The starting design was a 94-residue minibinder modelled against a glycosyltransferase from Anaerovibrio, possibly a single domain of that enzyme.

Target sequence: MPSFVNTLCRYGLKNVVAISNAICGIKNIKATQKSNRKTIINVARIDGGGKNQDVLIRAFVTLAAEFPEWDISFWGDIANKRYYDSLQKLIKEYSLEGRVKFKGTTNDIIKEYINSDIFAFPSKHEGFGIAMVEAMSVGLPVIAYKSCNGPANIINDGIDGVLCDDGIEVFTENLKALMLDESMRMKIGEGARIAAAKYSPELVWDMWEQYI

Starting design: MSEADRARLRALMRRLRALDRRSQRPDVSPEEQEALQERMAEVLQQMQEILGDRLVVVVIEQPGGRPPRVVPVFTGEAGPLFAELARQFRAAAQ

Predicted structure:
Amino acid sequence: MPSFVNTLCRYGLKNVVAISNAICGIKNIKATQKSNRKTIINVARIDGGGKNQDVLIRAFVTLAAEFPEWDISFWGDIANKRYYDSLQKLIKEYSLEGRVKFKGTTNDIIKEYINSDIFAFPSKHEGFGIAMVEAMSVGLPVIAYKSCNGPANIINDGIDGVLCDDGIEVFTENLKALMLDESMRMKIGEGARIAAAKYSPELVWDMWEQYI
Amino acid sequence: MSEADRARLRALMRRLRALDRRSQRPDVSPEEQEALQERMAEVLQQMQEILGDRLVVVVIEQPGGRPPRVVPVFTGEAGPLFAELARQFRAAAQ
């Protein structure tokens, strides 16, 4: 089907701005605790191009024994088989096959965010970061690098997410802090849900109707 | 802008919002989705006839192949709030 932007151009609309990564209308859903297991979720293409799944795995290697109730779930298309194989070799080297899983793709990632406890986003570069904003919209605390454009523009560190300085050691320390403290996760998660709501089309429409 | 123009814009805005919300229903077929998008474009064109270059149409692409959301924003007489939201949406797109 032709894109809606193309249709608007055909009708002569002059000032059209496409935002590729926005969240739509998820106001009453938030992350819940449903089992004794805790999950760190990452949602990104597995392409070796700076999404840094390897950084998350290496951070978890140093924490896994201390936090036996925690697992990592990776969701995303495998776009680079060699990189994916290198991640699997790393997992096997540290005997983490039961703790770190690649889940593939899904049509309902919101369900997976609801069943998770931390969204880990160690990406180098990101535009809007729609996966992150989706996670925030259900109250999932986010950890990301301050140097990454998307997170840096959206997250207020310590309030609605965690922004780390560069370096795996700093990332690991902040990830550990989130893993240790459920009250911190809940507080930051609620901040995240509130922050994500400002990108809701319904809020923008409500403001519009008040002005006209 | 005249009061007649404001009244017409309110009507167009309400119609557009209804179309946008309907497009998000899970039971909308691809054929119905295309028709809804054509209708939204027609409404936006009519809004542009009133607002001219001050109309900015924000298209919000959604994951998982879901239909896009649309939010009209206009600068100038719509007030500082809408101008700020247009800037925020443009900044988020980059």
């Amino acid at each position: 089907m032709p894109s809606f932007v193309n249709t608007l151009c055909r009708y002569g609309l002059k000032n059209v701005v496409a935002i590729s990564n926005a969240i739509c209308g998820i106001k009453n859903i938030k992350a819940t605790q449903k089992s004794n297991r805790k999950t760190i979720i990452n949602v990104a293409r597995i392409d070796g191009g700076g999404k840094n799944q390897d950084v998350l795995i290496r951070a978890f290697v140093t924490l896994a024994a201390e936090f036996p109730e925690w697992d990592i779930s990776f969701w995303g298309d495998i776009a680079n088989k060699r990189y994916y194989d290198s991640l699997q070799k790393l997992i096997k080297e540290y005997s983490l096959e039961g703790r770190v899983k690649f889940k593939g793709t899904t049509n309902d990632i919101i369900k997976e965010y609801i069943n998770s406890d931390i969204f880990a986003f160690p990406s180098k570069h990101e535009g809007f970061g729609i996966a992150m904003v989706e996670a925030m919209s259900v109250g999932l605390p986010v950890i990301a690098y301050k140097s990454c454009n998307g997170p840096a523009n959206i997250i207020n560190d310590g309030i609605d997410g965690v922004l780390c300085d560069d370096g795996i050691e700093v990332f690991t320390e902040n990830l550990k802090a989130l893993m240790l403290d459920e009250s911190m996760r809940m507080k930051i998660g609620e901040g995240a849900r509130i922050a994500a709501a400002k990108y809701s089309p319904e809020l923008v429409w409500d403001m519009w109707e008040q002005y006209i | 802008m005249s009061e007649a123009d404001r009244a017409r814009l309110r009507a167009l805005m309400r119609r557009l919002r209804a179309l946008d919300r309907r497009s998000q229903r899970p039971d909308v077929s691809p054929e119905e989705q295309e028709a809804l998008q054509e209708r939204m474009a027609e409404v936006l064109q009519q809004m542009q006839e009133i607002l001219g270059d001050r109309l900015v149409v924000v298209v919000i692409e959604q994951p998982g192949g879901r239909p896009p959301r649309v939010v009209p924003v206009f600068t100038g007489e719509a007030g500082p709030l809408f101008a700020e939201l247009a800037r925020q949406f443009r900044a988020a797109a980059q």

The binder's first strand paired with the target's strand from Asn15 to Ile19. Helix 2 lay against target Phe4, Tyr11 and Leu13, while helix 1, strand 2 and helix 3 gathered around the target helix bearing Trp205, Met207 and Trp208. All structures and outcomes here reflect a computer's prediction of the interface, not an experiment.

The first variant was L81Y/Q88F, in helix 3. Leu81 had rested on target Tyr211, and Gln88 had no steady partner. The pair was expected to enhance affinity and became the current lead. Tyr81 hydrogen-bonded to the backbone of target Lys198 and touched Met207, while Phe88 met target Val133, Ile154 and Tyr199. Covering that hydrophobic patch probably helped, though the two changes were not separated.

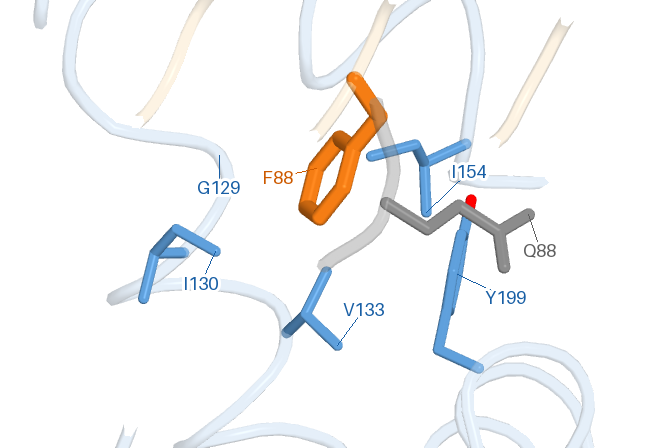
Q88F beside target Val133, Ile154 and Tyr199, with the old side chain gray, the new one orange and target residues blue. Dashes in these pictures mark polar contacts in a single prediction; some don't hold up in repeat predictions, and the text doesn't count them.

Q45K/L55R altered helix 2 and the following loop. Gln45 had hydrogen-bonded to the target's Tyr11 backbone, and Leu55 had bonded through its own backbone to target Asn15. Predicted affinity fell. Arg55 kept its bond, whereas Lys45 only leaned on target Leu13. Added positive charge near target Lys14 may have been unfavorable.

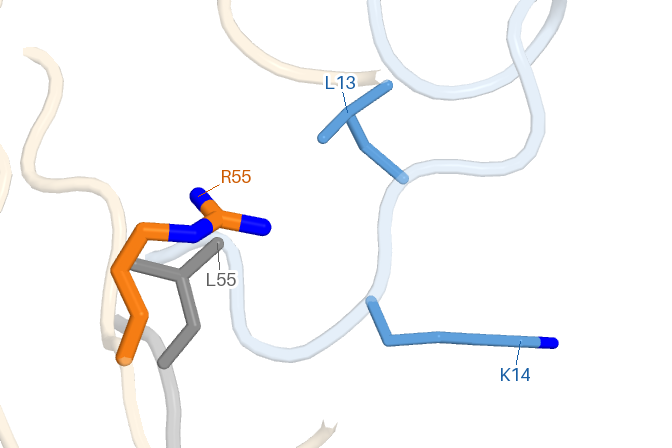
L55R near target Leu13 and Lys14.

In I60Y/F82L, the strand residue Ile60 had touched target Ile19, Asn21, Cys24 and Pro201, and Phe82 in helix 3 had touched Met207 and Trp208. This variant was expected to enhance affinity greatly, and both changes were kept. Leu82 retained the same partners, while Tyr60 reached target Ser200 and hydrogen-bonded to the Tyr199 backbone. A ring tipped with a hydroxyl plausibly suited this partly polar site.

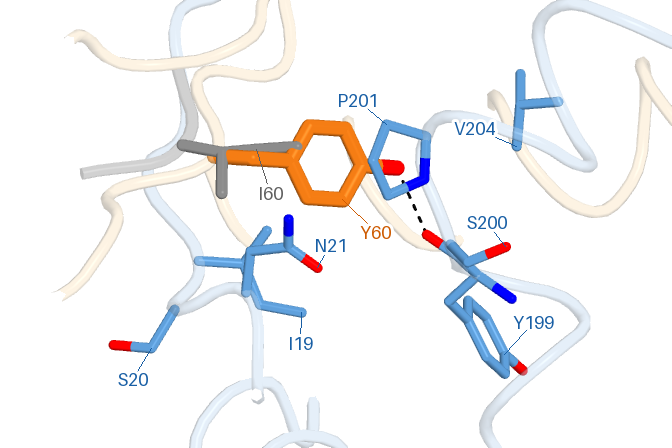
I60Y among target Ile19, Asn21, Tyr199, Ser200 and Pro201.

L44N/A92T put polar residues where Leu44 had met target Leu13 and Ala92 had met Val17, Phe128 and Ile130. Expected affinity was about the same, so the current lead stayed. Asn44 still touched target Leu13, and Thr92 kept only Ile130, suggesting some tolerance at both positions.

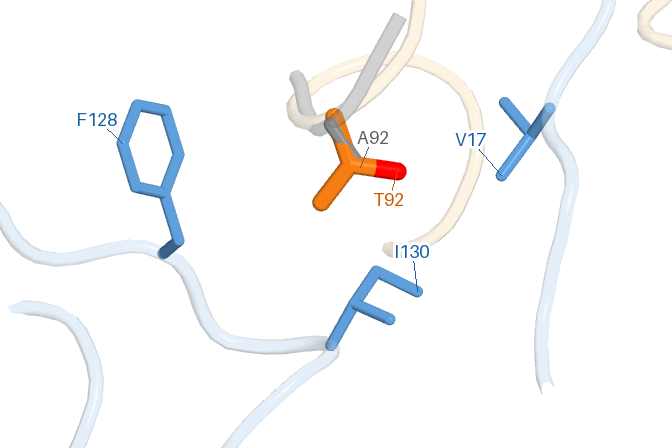
A92T beside target Val17, Phe128 and Ile130.

F74L replaced a loop phenylalanine lying against target Trp208. The change was expected to reduce affinity. Leu74 still reached the tryptophan, but binder Ala78 lost touch with it. An aromatic ring probably covered the broad indole better.

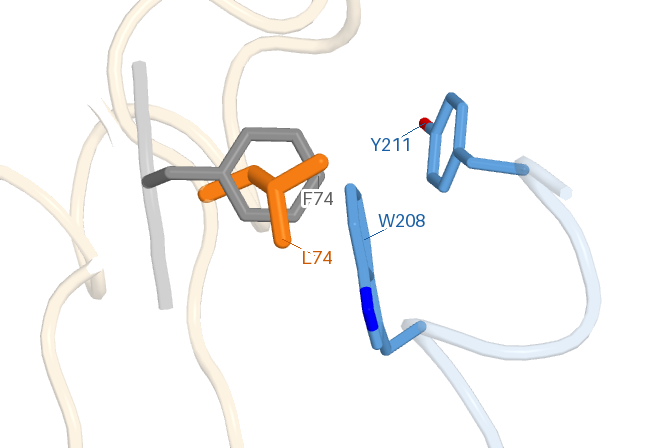
F74L beside target Trp208 and Tyr211.

M13L, in helix 1, replaced a methionine touching target Trp208 and Ile212. An affinity gain was predicted, and this became the current lead. The new leucine kept both partners and added target Trp205. Its branched, less flexible side chain may have fitted more snugly between the tryptophans.

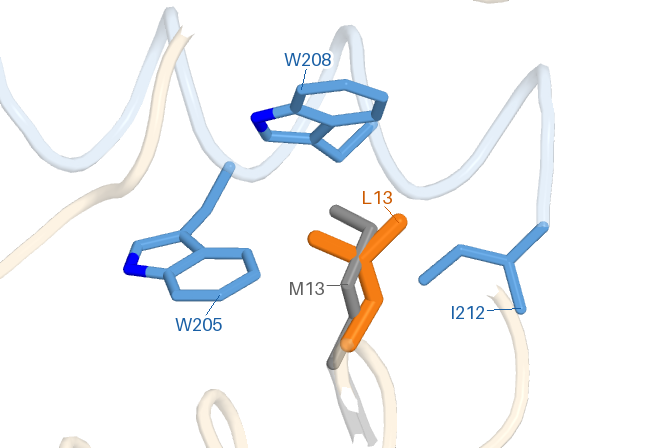
M13L among target Trp205, Trp208 and Ile212.

V56F/G79F enlarged Val56, a strand residue against target Asn15, and Gly79, a loop residue grazing Tyr211. Together they were expected to reduce affinity sharply. Phe56 stayed on Asn15 and Phe79 reached target Trp208 and Tyr211, but binder Tyr60 and Gln62 both lost Asn21. The extra bulk may have shifted the strand.

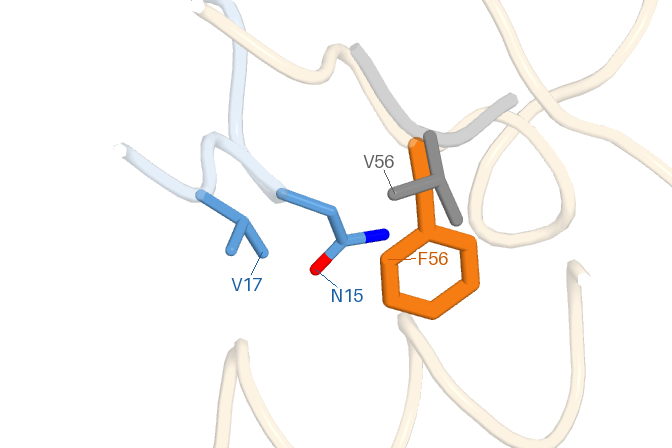
V56F beside target Asn15 and Val17.

G79F/L85M combined the same glycine change with one at Leu85, which sat on target Tyr199. Expected affinity declined. Phe79 met target Trp208 and Met85 added Lys198, while binder Ala92 and Ala93 lost target Val17 and Asn15, respectively. Either change could have displaced the end of helix 3.

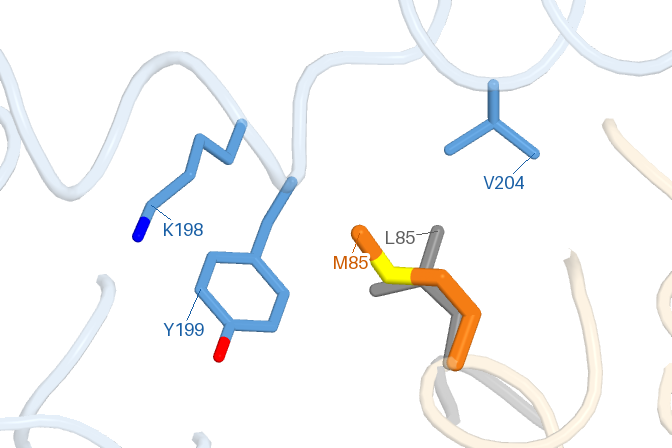
L85M near target Lys198, Tyr199 and Val204.

V70A/Y81I trimmed two residues. Val70 in strand 2 had touched target Phe4 and made a backbone hydrogen bond to Trp205; Tyr81 had bonded to Lys198 and touched Met207. The prediction showed little change in affinity, and neither was adopted. Ala70 kept only Phe4 and Ile81 only Met207, so the lost bonds seemed dispensable.

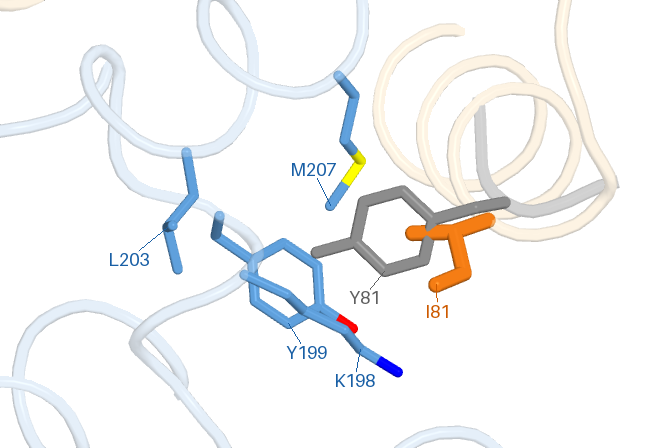
Y81I near target Lys198, Tyr199 and Met207.

R14K exchanged a helix 1 arginine resting on target Ile212. It was expected to leave affinity essentially unchanged and was not kept. The lysine made the same contact, presumably through its similar hydrocarbon stem.

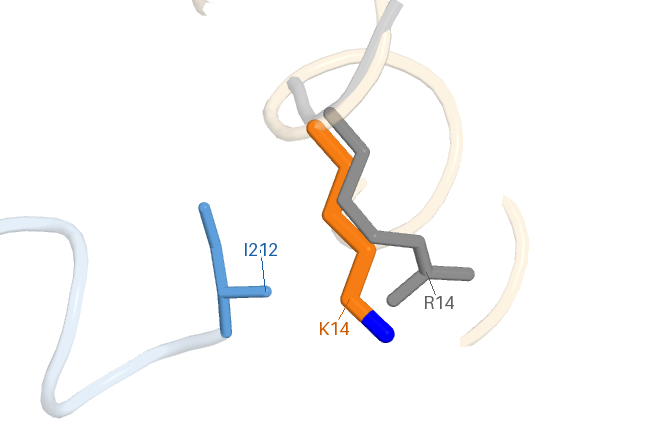
R14K beside target Ile212.

Q45R/E61L changed Gln45, bonded to the target's Tyr11 backbone, and Glu61, whose backbone paired with target Ile19 and Asn21. No clear affinity shift was expected, and the current lead stood. Arg45 only grazed the target, while Leu61 preserved the pairing and added target Ala18. Backbone bonds can survive a side-chain swap, which may explain the tolerance at 61.

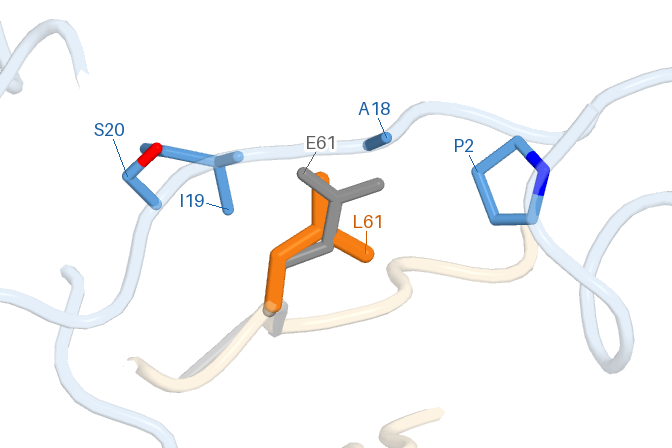
E61L beside target Ala18, Ile19 and Ser20.

Y60K replaced the tyrosine that touched target Ile19, Asn21, Ser200 and Pro201 and bonded to Tyr199. A large drop in affinity was predicted. Lys60 kept Pro201 and formed a salt bridge with target Glu202, but the other contacts vanished, as did the bonds from binder Glu61 and Gln62 to Asn21. A charge pair apparently could not replace a ring that filled the site.

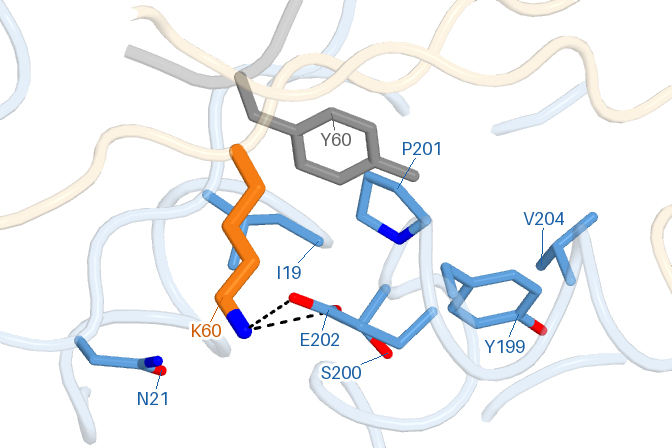
Y60K among target Ile19, Asn21, Tyr199, Pro201 and Glu202.

R69M/Y81R changed Arg69 in strand 2, which touched target Pro201 and formed a salt bridge with Glu202, along with Tyr81, the partner of Lys198 and Met207. Expected affinity held roughly level, and the pair was set aside. Met69 kept Pro201 and Arg81 kept Met207. A new salt bridge between binder Arg21 and target Glu209 may have offset the lost polar contacts.

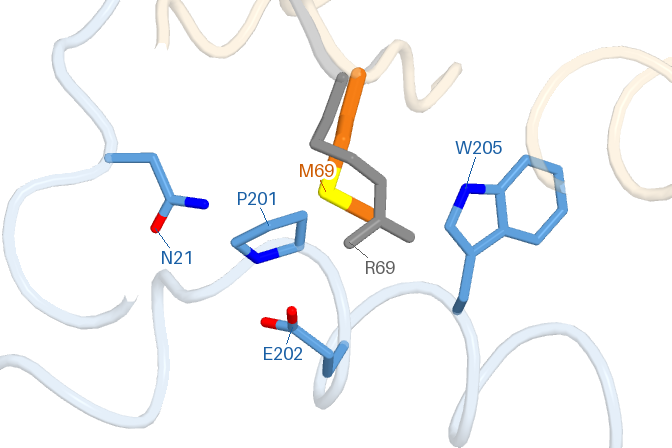
R69M near target Pro201, Glu202 and Trp205.

In R10K/Q48R, binder Arg10 had rested on target Ile212, and Gln48 had touched target Leu13 and bonded to the Gly12 and Lys14 backbone. This was expected neither to enhance nor to reduce affinity appreciably, and was not retained. Arg48 lost those bonds, while the new lysine added target Tyr211. Fresh hydrogen bonds from binder Arg14 and Asp20 perhaps compensated.

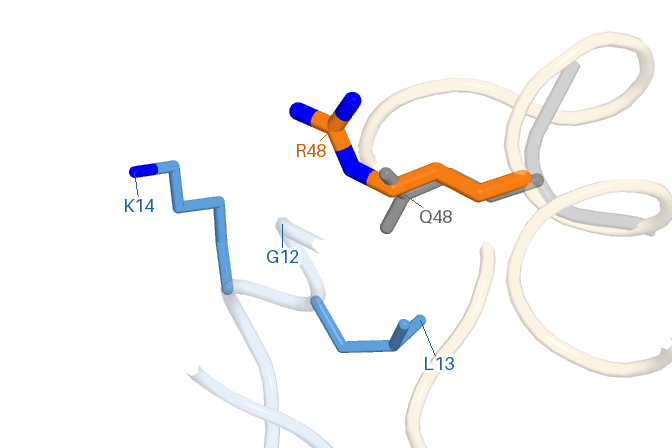
Q48R beside target Gly12, Leu13 and Lys14.

E84R/L85H altered neighbors in helix 3, where Glu84 brushed target Asn153 and Leu85 lay on Tyr199. The variant was expected to reduce affinity. Arg84 found no steady partner, although His85 kept Tyr199, added target Met207 and bonded to the Lys198 backbone. The contacts alone did not explain the decline.

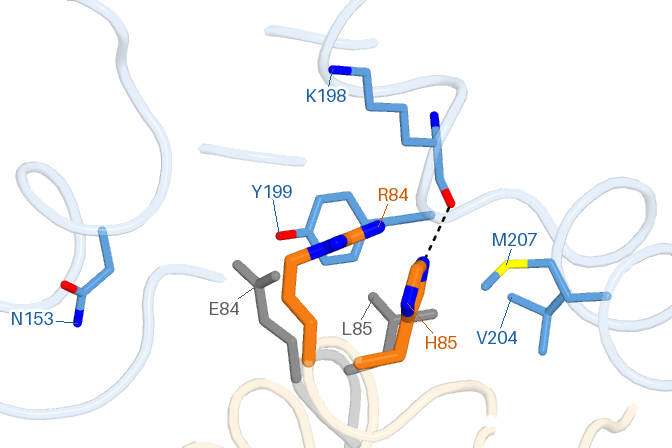
E84R and L85H near target Asn153, Lys198, Tyr199 and Met207.

R14K/F74L combined two earlier changes, at the residues touching target Ile212 and Trp208, respectively. Predicted affinity fell steeply. Leu74 stayed on Trp208, but the lysine now lacked a steady contact, and binder Leu82 lost target Met207. Since R14K alone had been neutral, losing the ring was the likelier cause, perhaps aggravated by the lysine.

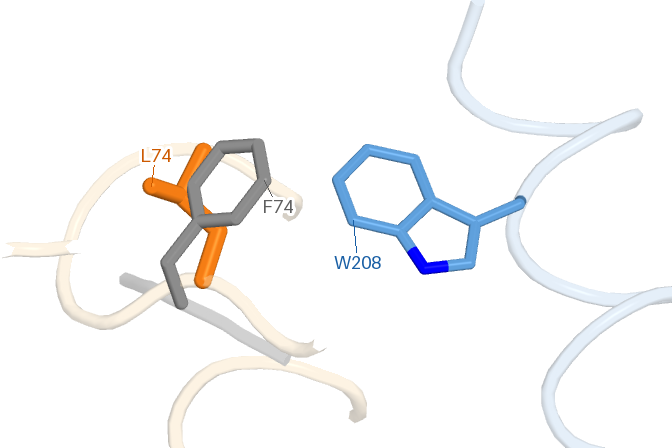
F74L against target Trp208.

E38D shortened a helix 2 glutamate that formed a salt bridge with target Arg10 and a hydrogen bond with Tyr11. Affinity was expected to stay much the same, leaving the current lead in place. Asp38 barely reached either partner. Those bonds may have been worth little, or were balanced by new contacts from binder Gly79 and Leu82 to target Tyr211.

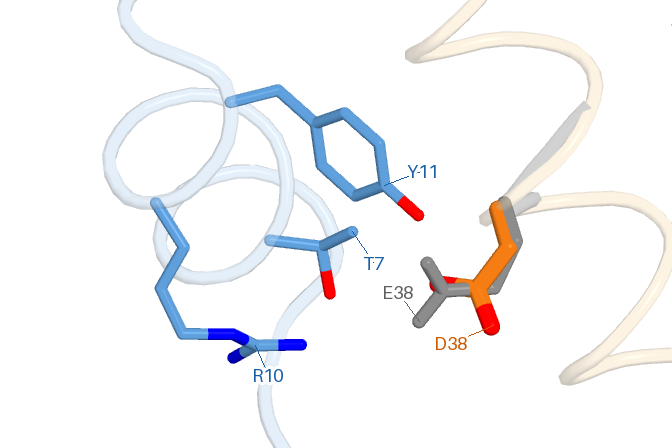
E38D near target Thr7, Arg10 and Tyr11.

Q48L/V56Y changed Gln48, bonded to the target's Gly12 and Lys14 backbone, and Val56, against Asn15. The pair was expected to reduce affinity. Leu48 kept only target Leu13, and Tyr56 remained on Asn15, but binder Ala92 and Ala93 lost target Val17 and Asn15. Because losing Gln48's bonds had been tolerated before, crowding by a ring at 56 was the more likely cause.

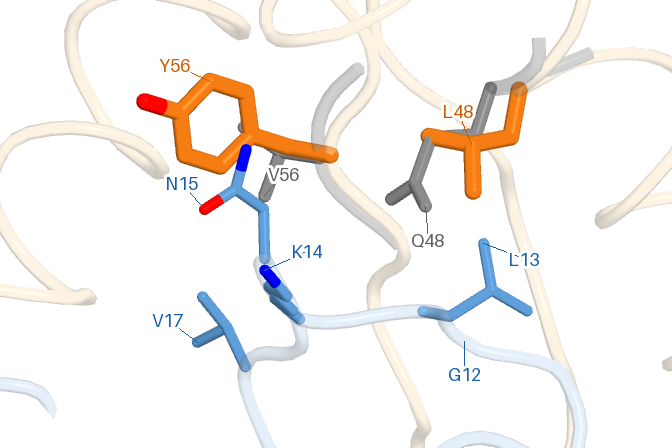
Q48L and V56Y near target Gly12, Leu13, Lys14, Asn15 and Val17.

The best design overall carried M13L/I60Y/L81Y/F82L/Q88F. Its interface was predicted with confidence, and it was expected to have much higher affinity than the starting design.

Final design: MSEADRARLRALLRRLRALDRRSQRPDVSPEEQEALQERMAEVLQQMQEILGDRLVVVVYEQPGGRPPRVVPVFTGEAGPYLAELARFFRAAAQ

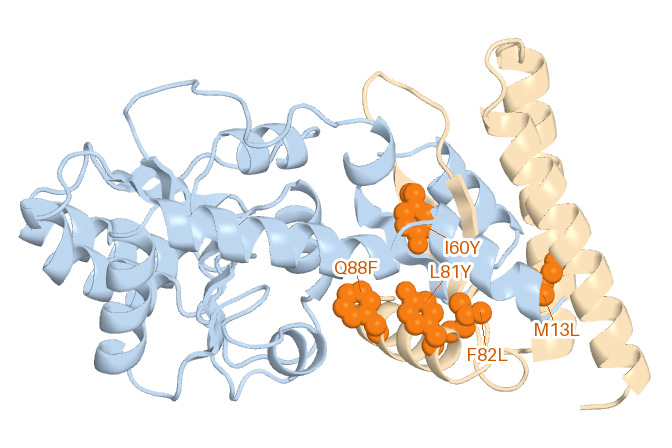
The whole final complex, with the target pale blue, the binder pale orange and the side chains that differ from the start as orange spheres.

For this target, the predictions favored a binder strand paired through residues 57, 59 and 61 with target Asn15 to Asn21, flanked by well-fitted hydrophobic side chains. Single changes gave the firmest support for tyrosine over lysine at binder position 60, beside target Pro201; phenylalanine over leucine at 74, on Trp208; and leucine over methionine at 13, between Trp205 and Trp208. Phenylalanine at 88, on the target's Val133, Ile154 and Tyr199 patch, and leucine at 82 were favored only as parts of pairs.

The predictions argued against rings at binder positions 56 and 79, replacing Leu85, and the Q45K/L55R combination, although none of those changes was tested alone. Position 81 and the polar contacts at 38, 48 and 69 appeared more forgiving. Extra contacts did not reliably raise predicted affinity, so the favored changes were those that filled a hydrophobic site while leaving the strand pairing and helix 3 well seated.